Researcher: The target is the copper chaperone PCu(A)C from Pseudomonadota.

Target sequence: MRRFLFGLTALTMASGPALAGTISAGDGWFRALPGDLPAAGYVVLRNSGKTAVALTGAQSSACPTLMLHMTHQMDGMMHMMEVPKVEIAPGATLNLAPGGYHLMCMKPTLKPGTTVPVNLTFSDGTSLAVNFAVRNAQGK

Starting nanobody, numbered sequentially along the chain: QVQLQESGGGLVQAGGSLRLSCAASGNISSDMLRGWYRQAPGKEREFVAAISGSGGTSYADSVKGRFTISRDNAKNTVYLQMNSLKPEDTAVYYCASFDQYYWGQGTQVTVSS

Modeller: All structures and effects come from comparing computed predictions, not from measurements.

Researcher: What do S54G in CDR2 and Q100L in CDR3 do?

Modeller: They are predicted to stabilize the complex, so this candidate becomes the baseline. Binder position 100 gives up hydrogen bonds to target R31 and the A137 backbone, though leucine still rests against R31. Binder Y37 now bonds to both, and the binder's F98 backbone bonds to R31, suggesting that other groups take over glutamine's polar role. Position 54 has no lasting contact either way.

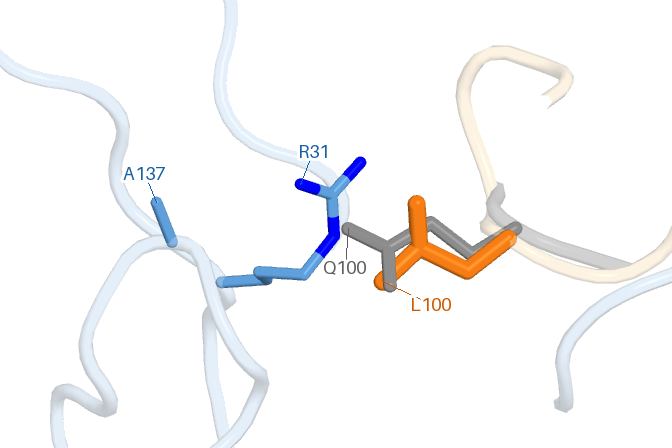
Q100L beside target R31 and A137, with the old side chain gray, the new one orange and target residues blue. Throughout, dashed lines are the polar contacts of just the one model drawn; some don't hold up in repeat predictions, and the text doesn't count them.

Researcher: What about I28R and M32Y in CDR1?

Modeller: The pair is predicted to destabilize the complex greatly and is dropped. Binder I28 grazes target M78 in the baseline, while M32 lies against target M78 and M80. The candidate cannot be placed reliably, so contacts cannot explain the loss.

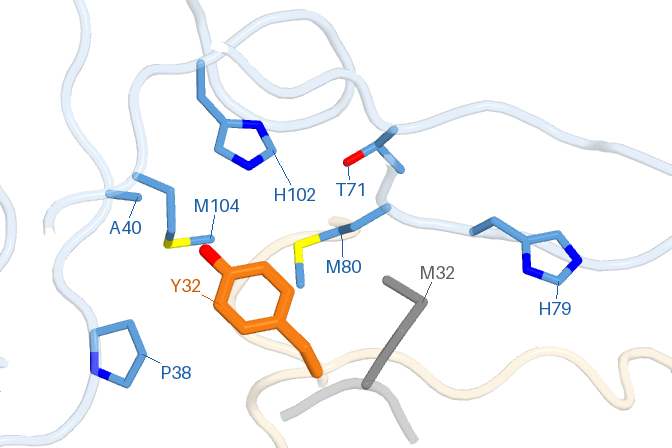
M32Y, overlaid on the baseline pose, with target P38, A40, T71, H79, M80, H102 and M104.

Researcher: And G26Y in CDR1 with G56F in CDR2?

Modeller: Destabilization is predicted, so both glycines stay. Position 26 loses its faint touch on target G76, and F56 only skims target L37, as glycine does. The rings gain no packing and may cost the loops useful flexibility.

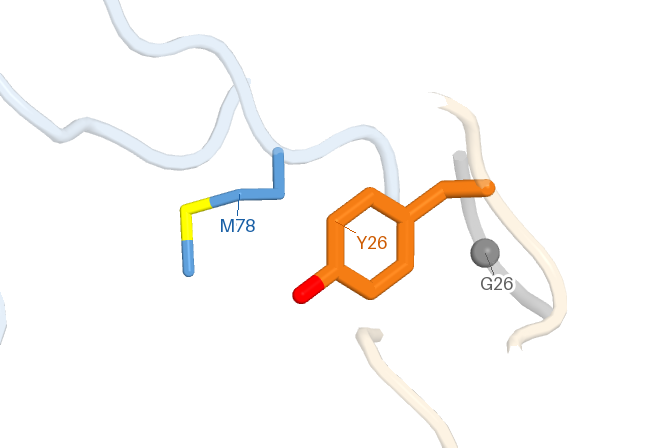
G26Y near target M78, with the old binder overlaid on the new pose.

Researcher: How do F98Q and Y101F in CDR3 fare?

Modeller: They are predicted to destabilize the complex, and neither is kept. Binder F98 contacts target M80, H102 and M104 and bonds to R31 through its backbone; glutamine retains only M80. F101 loses tyrosine's contacts with target P98 and G99. Either loss could matter.

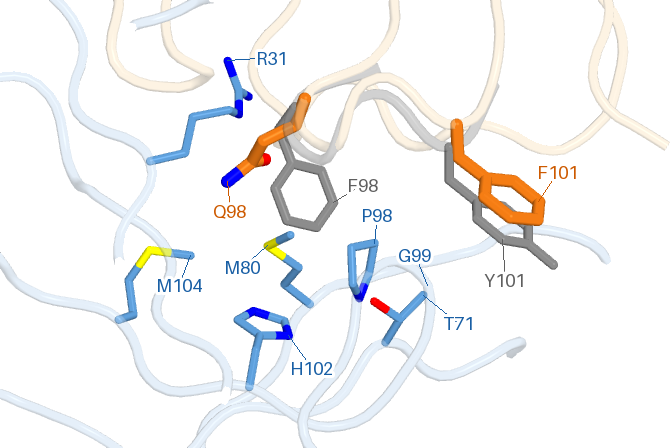
F98Q and Y101F among target R31, M80, P98, G99, H102 and M104.

Researcher: What follows from L33I and R34M in CDR1?

Modeller: The prediction is a more stable complex, and both enter the baseline. Binder residue 33 moves from target L33 and L37 to P38 and M80, while binder N27 gains a backbone hydrogen bond with target G76. Binder position 34 makes no steady contact before or after. Isoleucine's branching may suit this nonpolar patch, but an indirect effect of M34 is also possible.

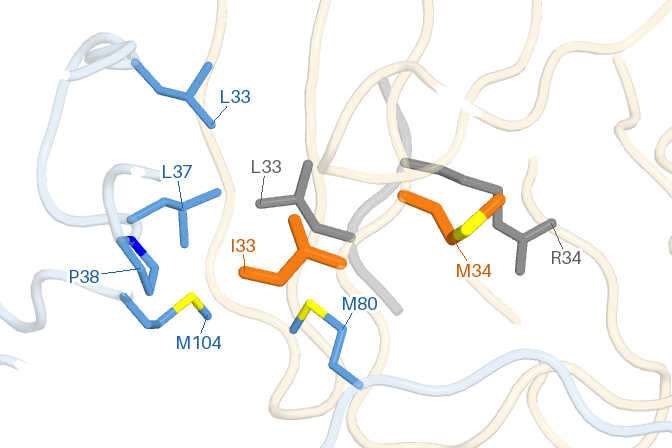
L33I and R34M with target L33, L37, P38, M80 and M104.

Researcher: What about M32F with G56S?

Modeller: This candidate is predicted to destabilize the complex and is set aside. Phenylalanine keeps methionine's contacts with target M78, H79 and M80 and adds T71, while position 56 still just brushes target L37. Binder Q1 and V2 lose target Q73, but the contacts offer no clear cause.

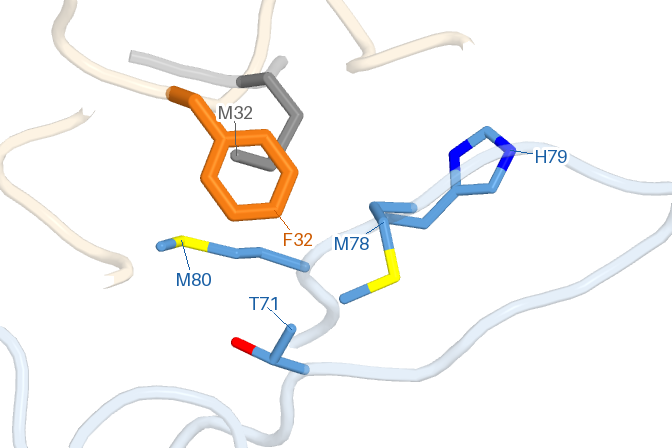
M32F beside target T71, M78, H79 and M80.

Researcher: And G56S with Y101E?

Modeller: These too are predicted to destabilize the complex, so the baseline holds. Glutamate keeps target G99 but loses P98, and neighbouring binder D99 loses both its P98 contact and its bond to the G99 backbone. A looser CDR3 may be responsible, although S56, still grazing target L37, cannot be excluded.

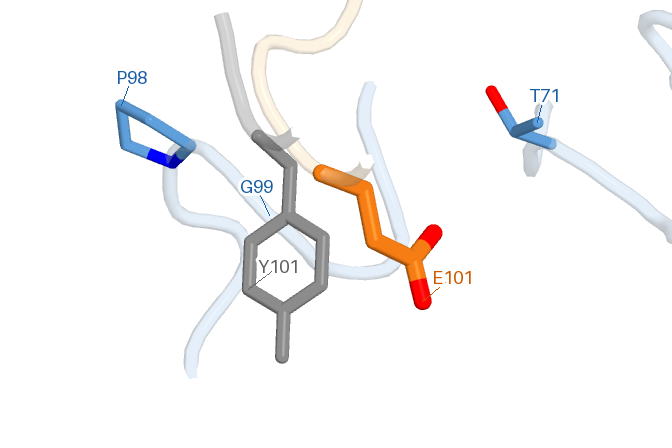
Y101E with target T71, P98 and G99.

Researcher: Suppose G26F and N27E in CDR1 come with S58P and Y59F in CDR2.

Modeller: Strong destabilization is predicted, and none is kept. Proline cannot donate serine's hydrogen bond to the target P34 backbone, F59 loses a faint P34 contact, and the binder shifts. F26 gains target M78, and E27 preserves the backbone bonds to target G76 and M78. No single swap can be blamed.

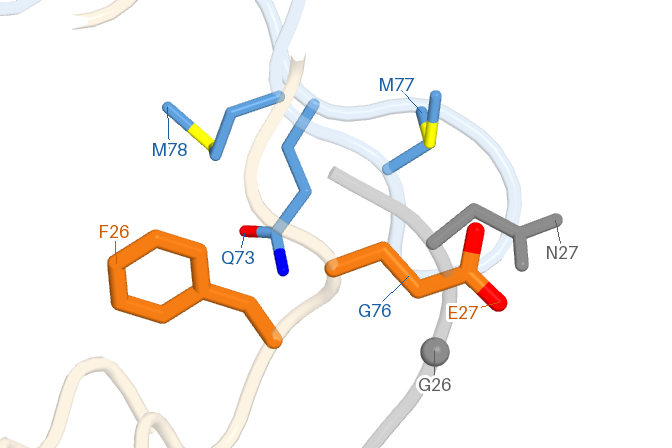
N27E and G26F near target Q73, G76, M77 and M78.

Researcher: What do I28V and D31M in CDR1 do?

Modeller: They are predicted to destabilize the complex sharply and are discarded. Binder D31 hydrogen-bonds to the target M80 backbone, whereas methionine hardly reaches that residue. V28 loses a light touch on target M78, and the pose moves. The aspartate plausibly helps position CDR1.

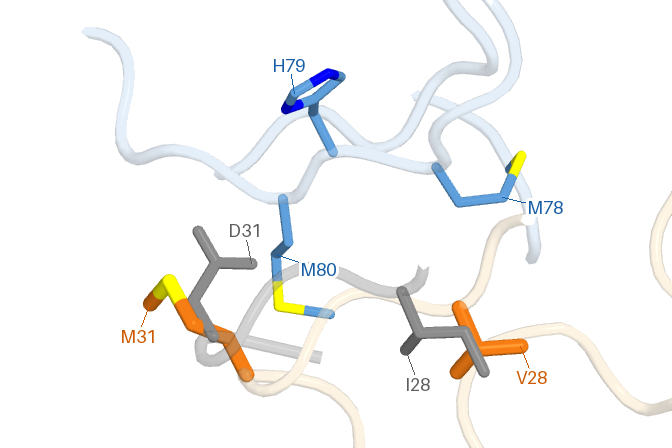
D31M and I28V alongside target M78, H79 and M80.

Researcher: How about Y59I in CDR2 and Y102M in CDR3?

Modeller: A much less stable complex is predicted, so both tyrosines remain. Binder Y102 lies against target T71, Q73 and M78, and Y59 skims target P34; neither replacement holds a contact. Losing the broad ring at 102 may matter in this baseline, though it is not tested alone.

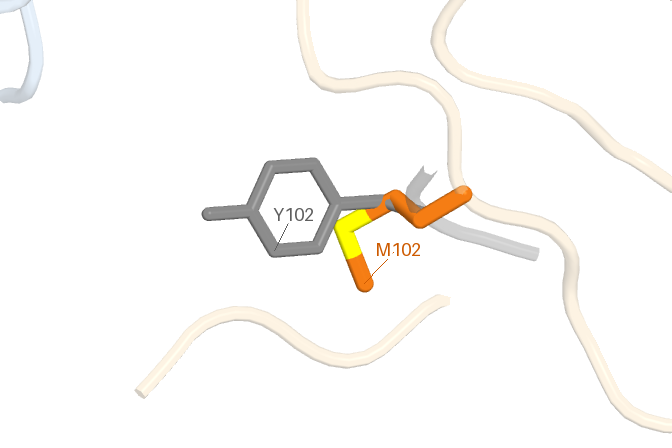
Y102M, with the old binder overlaid on the new pose and no target residue near enough to draw.

Researcher: What happens with M32F, G56R, F98I and Y101D?

Modeller: Predicted stability is about unchanged, and the baseline stays. F32 adds target T71, and R56 forms a salt bridge with target D36. I98 trades phenylalanine's contacts with target P38, A39, A40, M80 and M104 for packing against R31 and L33. D101 keeps target P98 but not G99. Gains and losses may cancel.

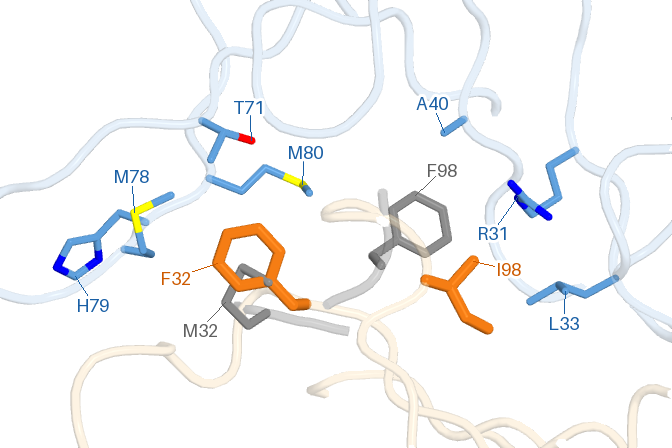
F98I and M32F with target R31, L33, A40, T71, M78, H79 and M80.

Researcher: And S58T with F98N?

Modeller: The pair is predicted to destabilize the complex severely and is dropped. Threonine preserves serine's bond to the target P34 backbone. Asparagine adds a hydrogen bond to target R31 but loses all of phenylalanine's packing. Together with the glutamine result, this suggests that binder position 98 needs a hydrophobic side chain.

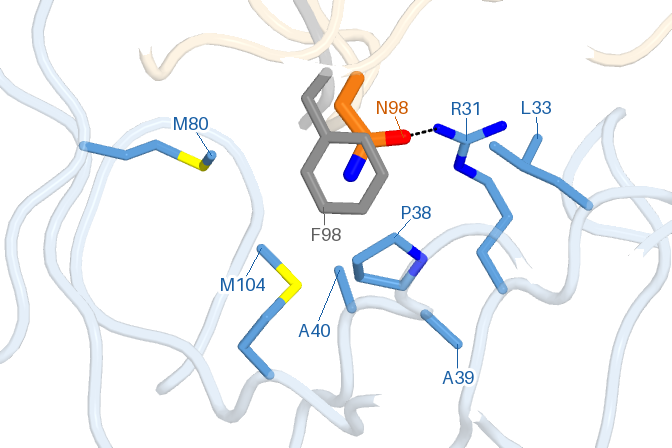
F98N among target R31, L33, P38, A39, A40, M80 and M104.

Researcher: What about M32F, S58G, F98I and Y101E?

Modeller: Together they are predicted to stabilize the complex, and all four join the baseline. F32 again adds target T71, and I98 moves onto target R31 and L33. G58 gives up the bond to target P34. E101 keeps target P98 and forms a salt bridge with R31, which neither the shorter D101 nor the earlier E101 alongside F98 makes. Glutamate's reach may therefore pay off only in these surroundings, though no candidate isolates it.

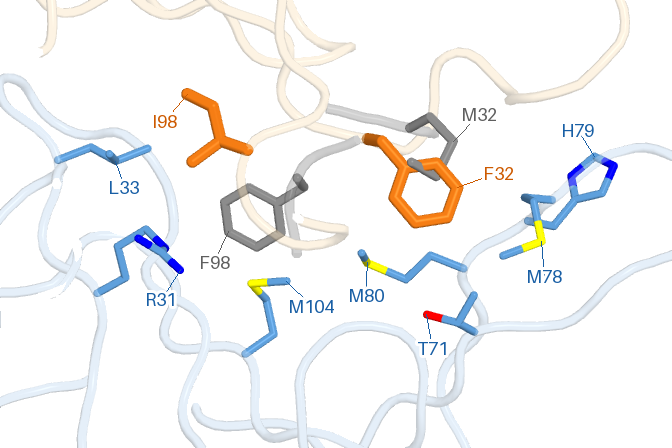
F98I and M32F with target R31, L33, T71, M78, H79, M80 and M104.

Researcher: How do I33W, A50K in CDR2, L100I and Y102F fare?

Modeller: They are predicted to destabilize the complex greatly, and none carries forward. In the baseline, binder I33 sits against target L33 and P38, A50 grazes target L33 and L37, and L100 and, faintly, Y102 meet target M78. Bulk and charge may be unwelcome near target L33, but without a trustworthy pose that is conjecture.

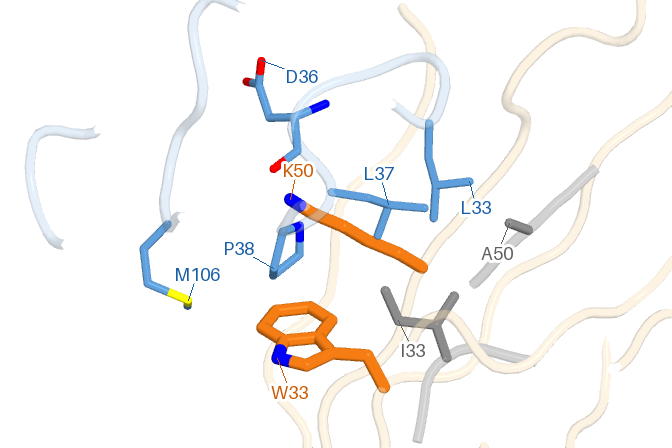
I33W and A50K near target L33, D36, L37, P38 and M106.

Researcher: And F32W with Y102E?

Modeller: Predicted stability stays level, so the baseline is retained. Tryptophan keeps phenylalanine's contacts and adds target H102 and a bond to the M78 backbone, with no net benefit for the pair. Binder Y102 now only brushes target M78, which may be why losing that contact is tolerated.

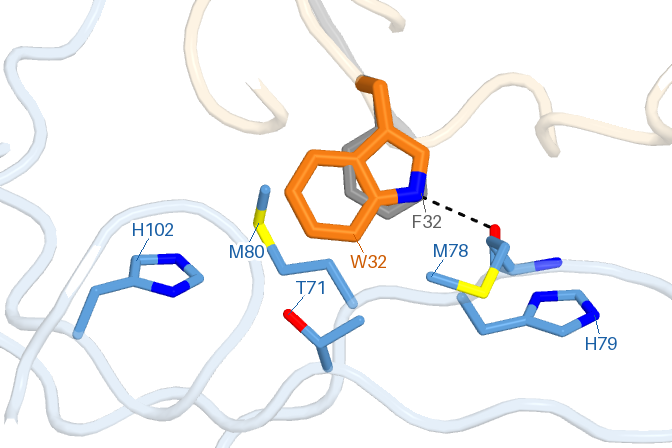
F32W beside target T71, M78, H79, M80 and H102.

Researcher: What if I33L and E101Y restore two starting residues?

Modeller: That is predicted to destabilize the complex, so I33 and E101 stay. Leucine only skims target L33 and P38, where isoleucine packs. Tyrosine hydrogen-bonds to target R31 but cannot supply glutamate's charge pairing. Both changes may contribute.

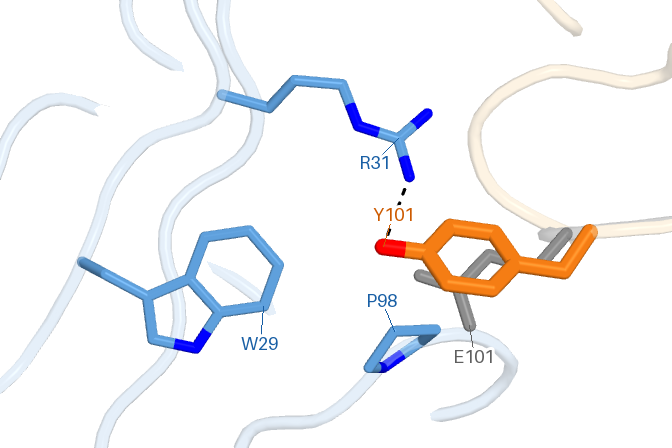
E101Y with target W29, R31 and P98.

Researcher: What about D31L and Y102F?

Modeller: Destabilization is predicted, and neither is adopted. Leucine loses aspartate's bond to the target M80 backbone, and F102 loses the faint touch on target M78. Binder S29 also loses a bond to target M78, and binder D99 its salt bridge with target R31. As with D31M, removing the hydrogen-bonding side chain seems costly.

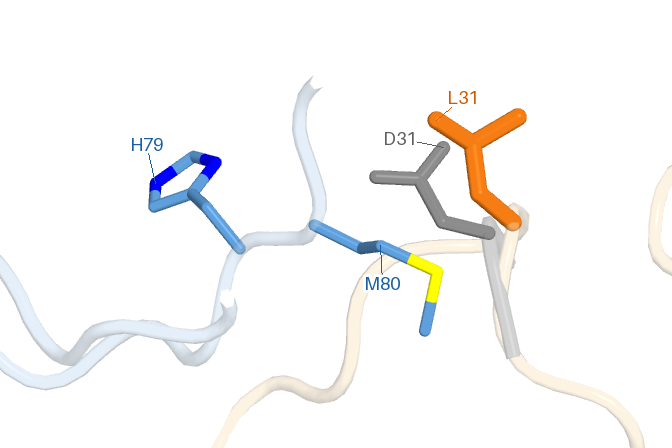
D31L beside target H79 and M80.

Researcher: And N27V with L100V?

Modeller: They are predicted to leave stability much the same, and the baseline stands. V100 adds target T71 and G99 to its M78 contact. Binder positions 27 and 29 lose their backbone bonds to M78, but G26 gains one and V27 leans against that residue. CDR1 seems to find a comparable alternative pairing.

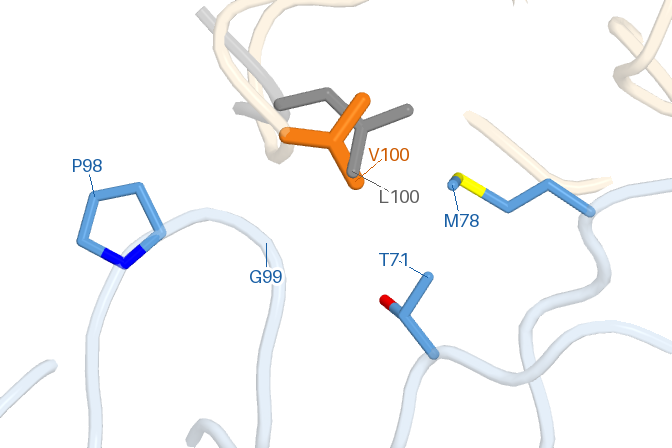
L100V with target T71, M78, P98 and G99.

Researcher: Which design is best overall?

Modeller: The one carrying M32F, L33I, R34M, S54G, S58G, F98I, Q100L and Y101E. It is predicted to form a far more stable complex than the starting design, with a confidently modelled interface.

Its sequence: QVQLQESGGGLVQAGGSLRLSCAASGNISSDFIMGWYRQAPGKEREFVAAISGGGGTGYADSVKGRFTISRDNAKNTVYLQMNSLKPEDTAVYYCASIDLEYWGQGTQVTVSS

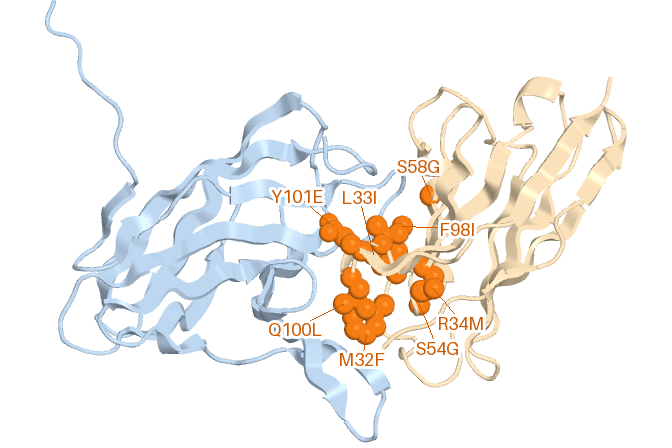
The whole final complex, with the target pale blue, the binder pale orange and side chains that differ from the start as orange spheres.

Researcher: What does this target want from a binder?

Modeller: The predictions favor a CDR1 running along the target strand from M77 to M80. Binder N27 and S29 supply backbone hydrogen bonds, D31 bonds to the target backbone, and a large hydrophobic residue at 32 covers the strand. Isoleucine at 33 suits the nonpolar patch at target L33 and P38.

In CDR3, they favor hydrophobic side chains at 98 and 100, with acidic D99 and E101 pairing with target R31. The framework contributes too: binder Y37 and F47 meet target A137, and E44 pairs with target K140, although no swap tests these.

They disfavor polar amides at binder position 98, hydrophobic replacements for D31, and aromatic rings at 26. Because every candidate combines swaps, these preferences are inferences, and a swap such as Y101E needs judging together with its neighbours.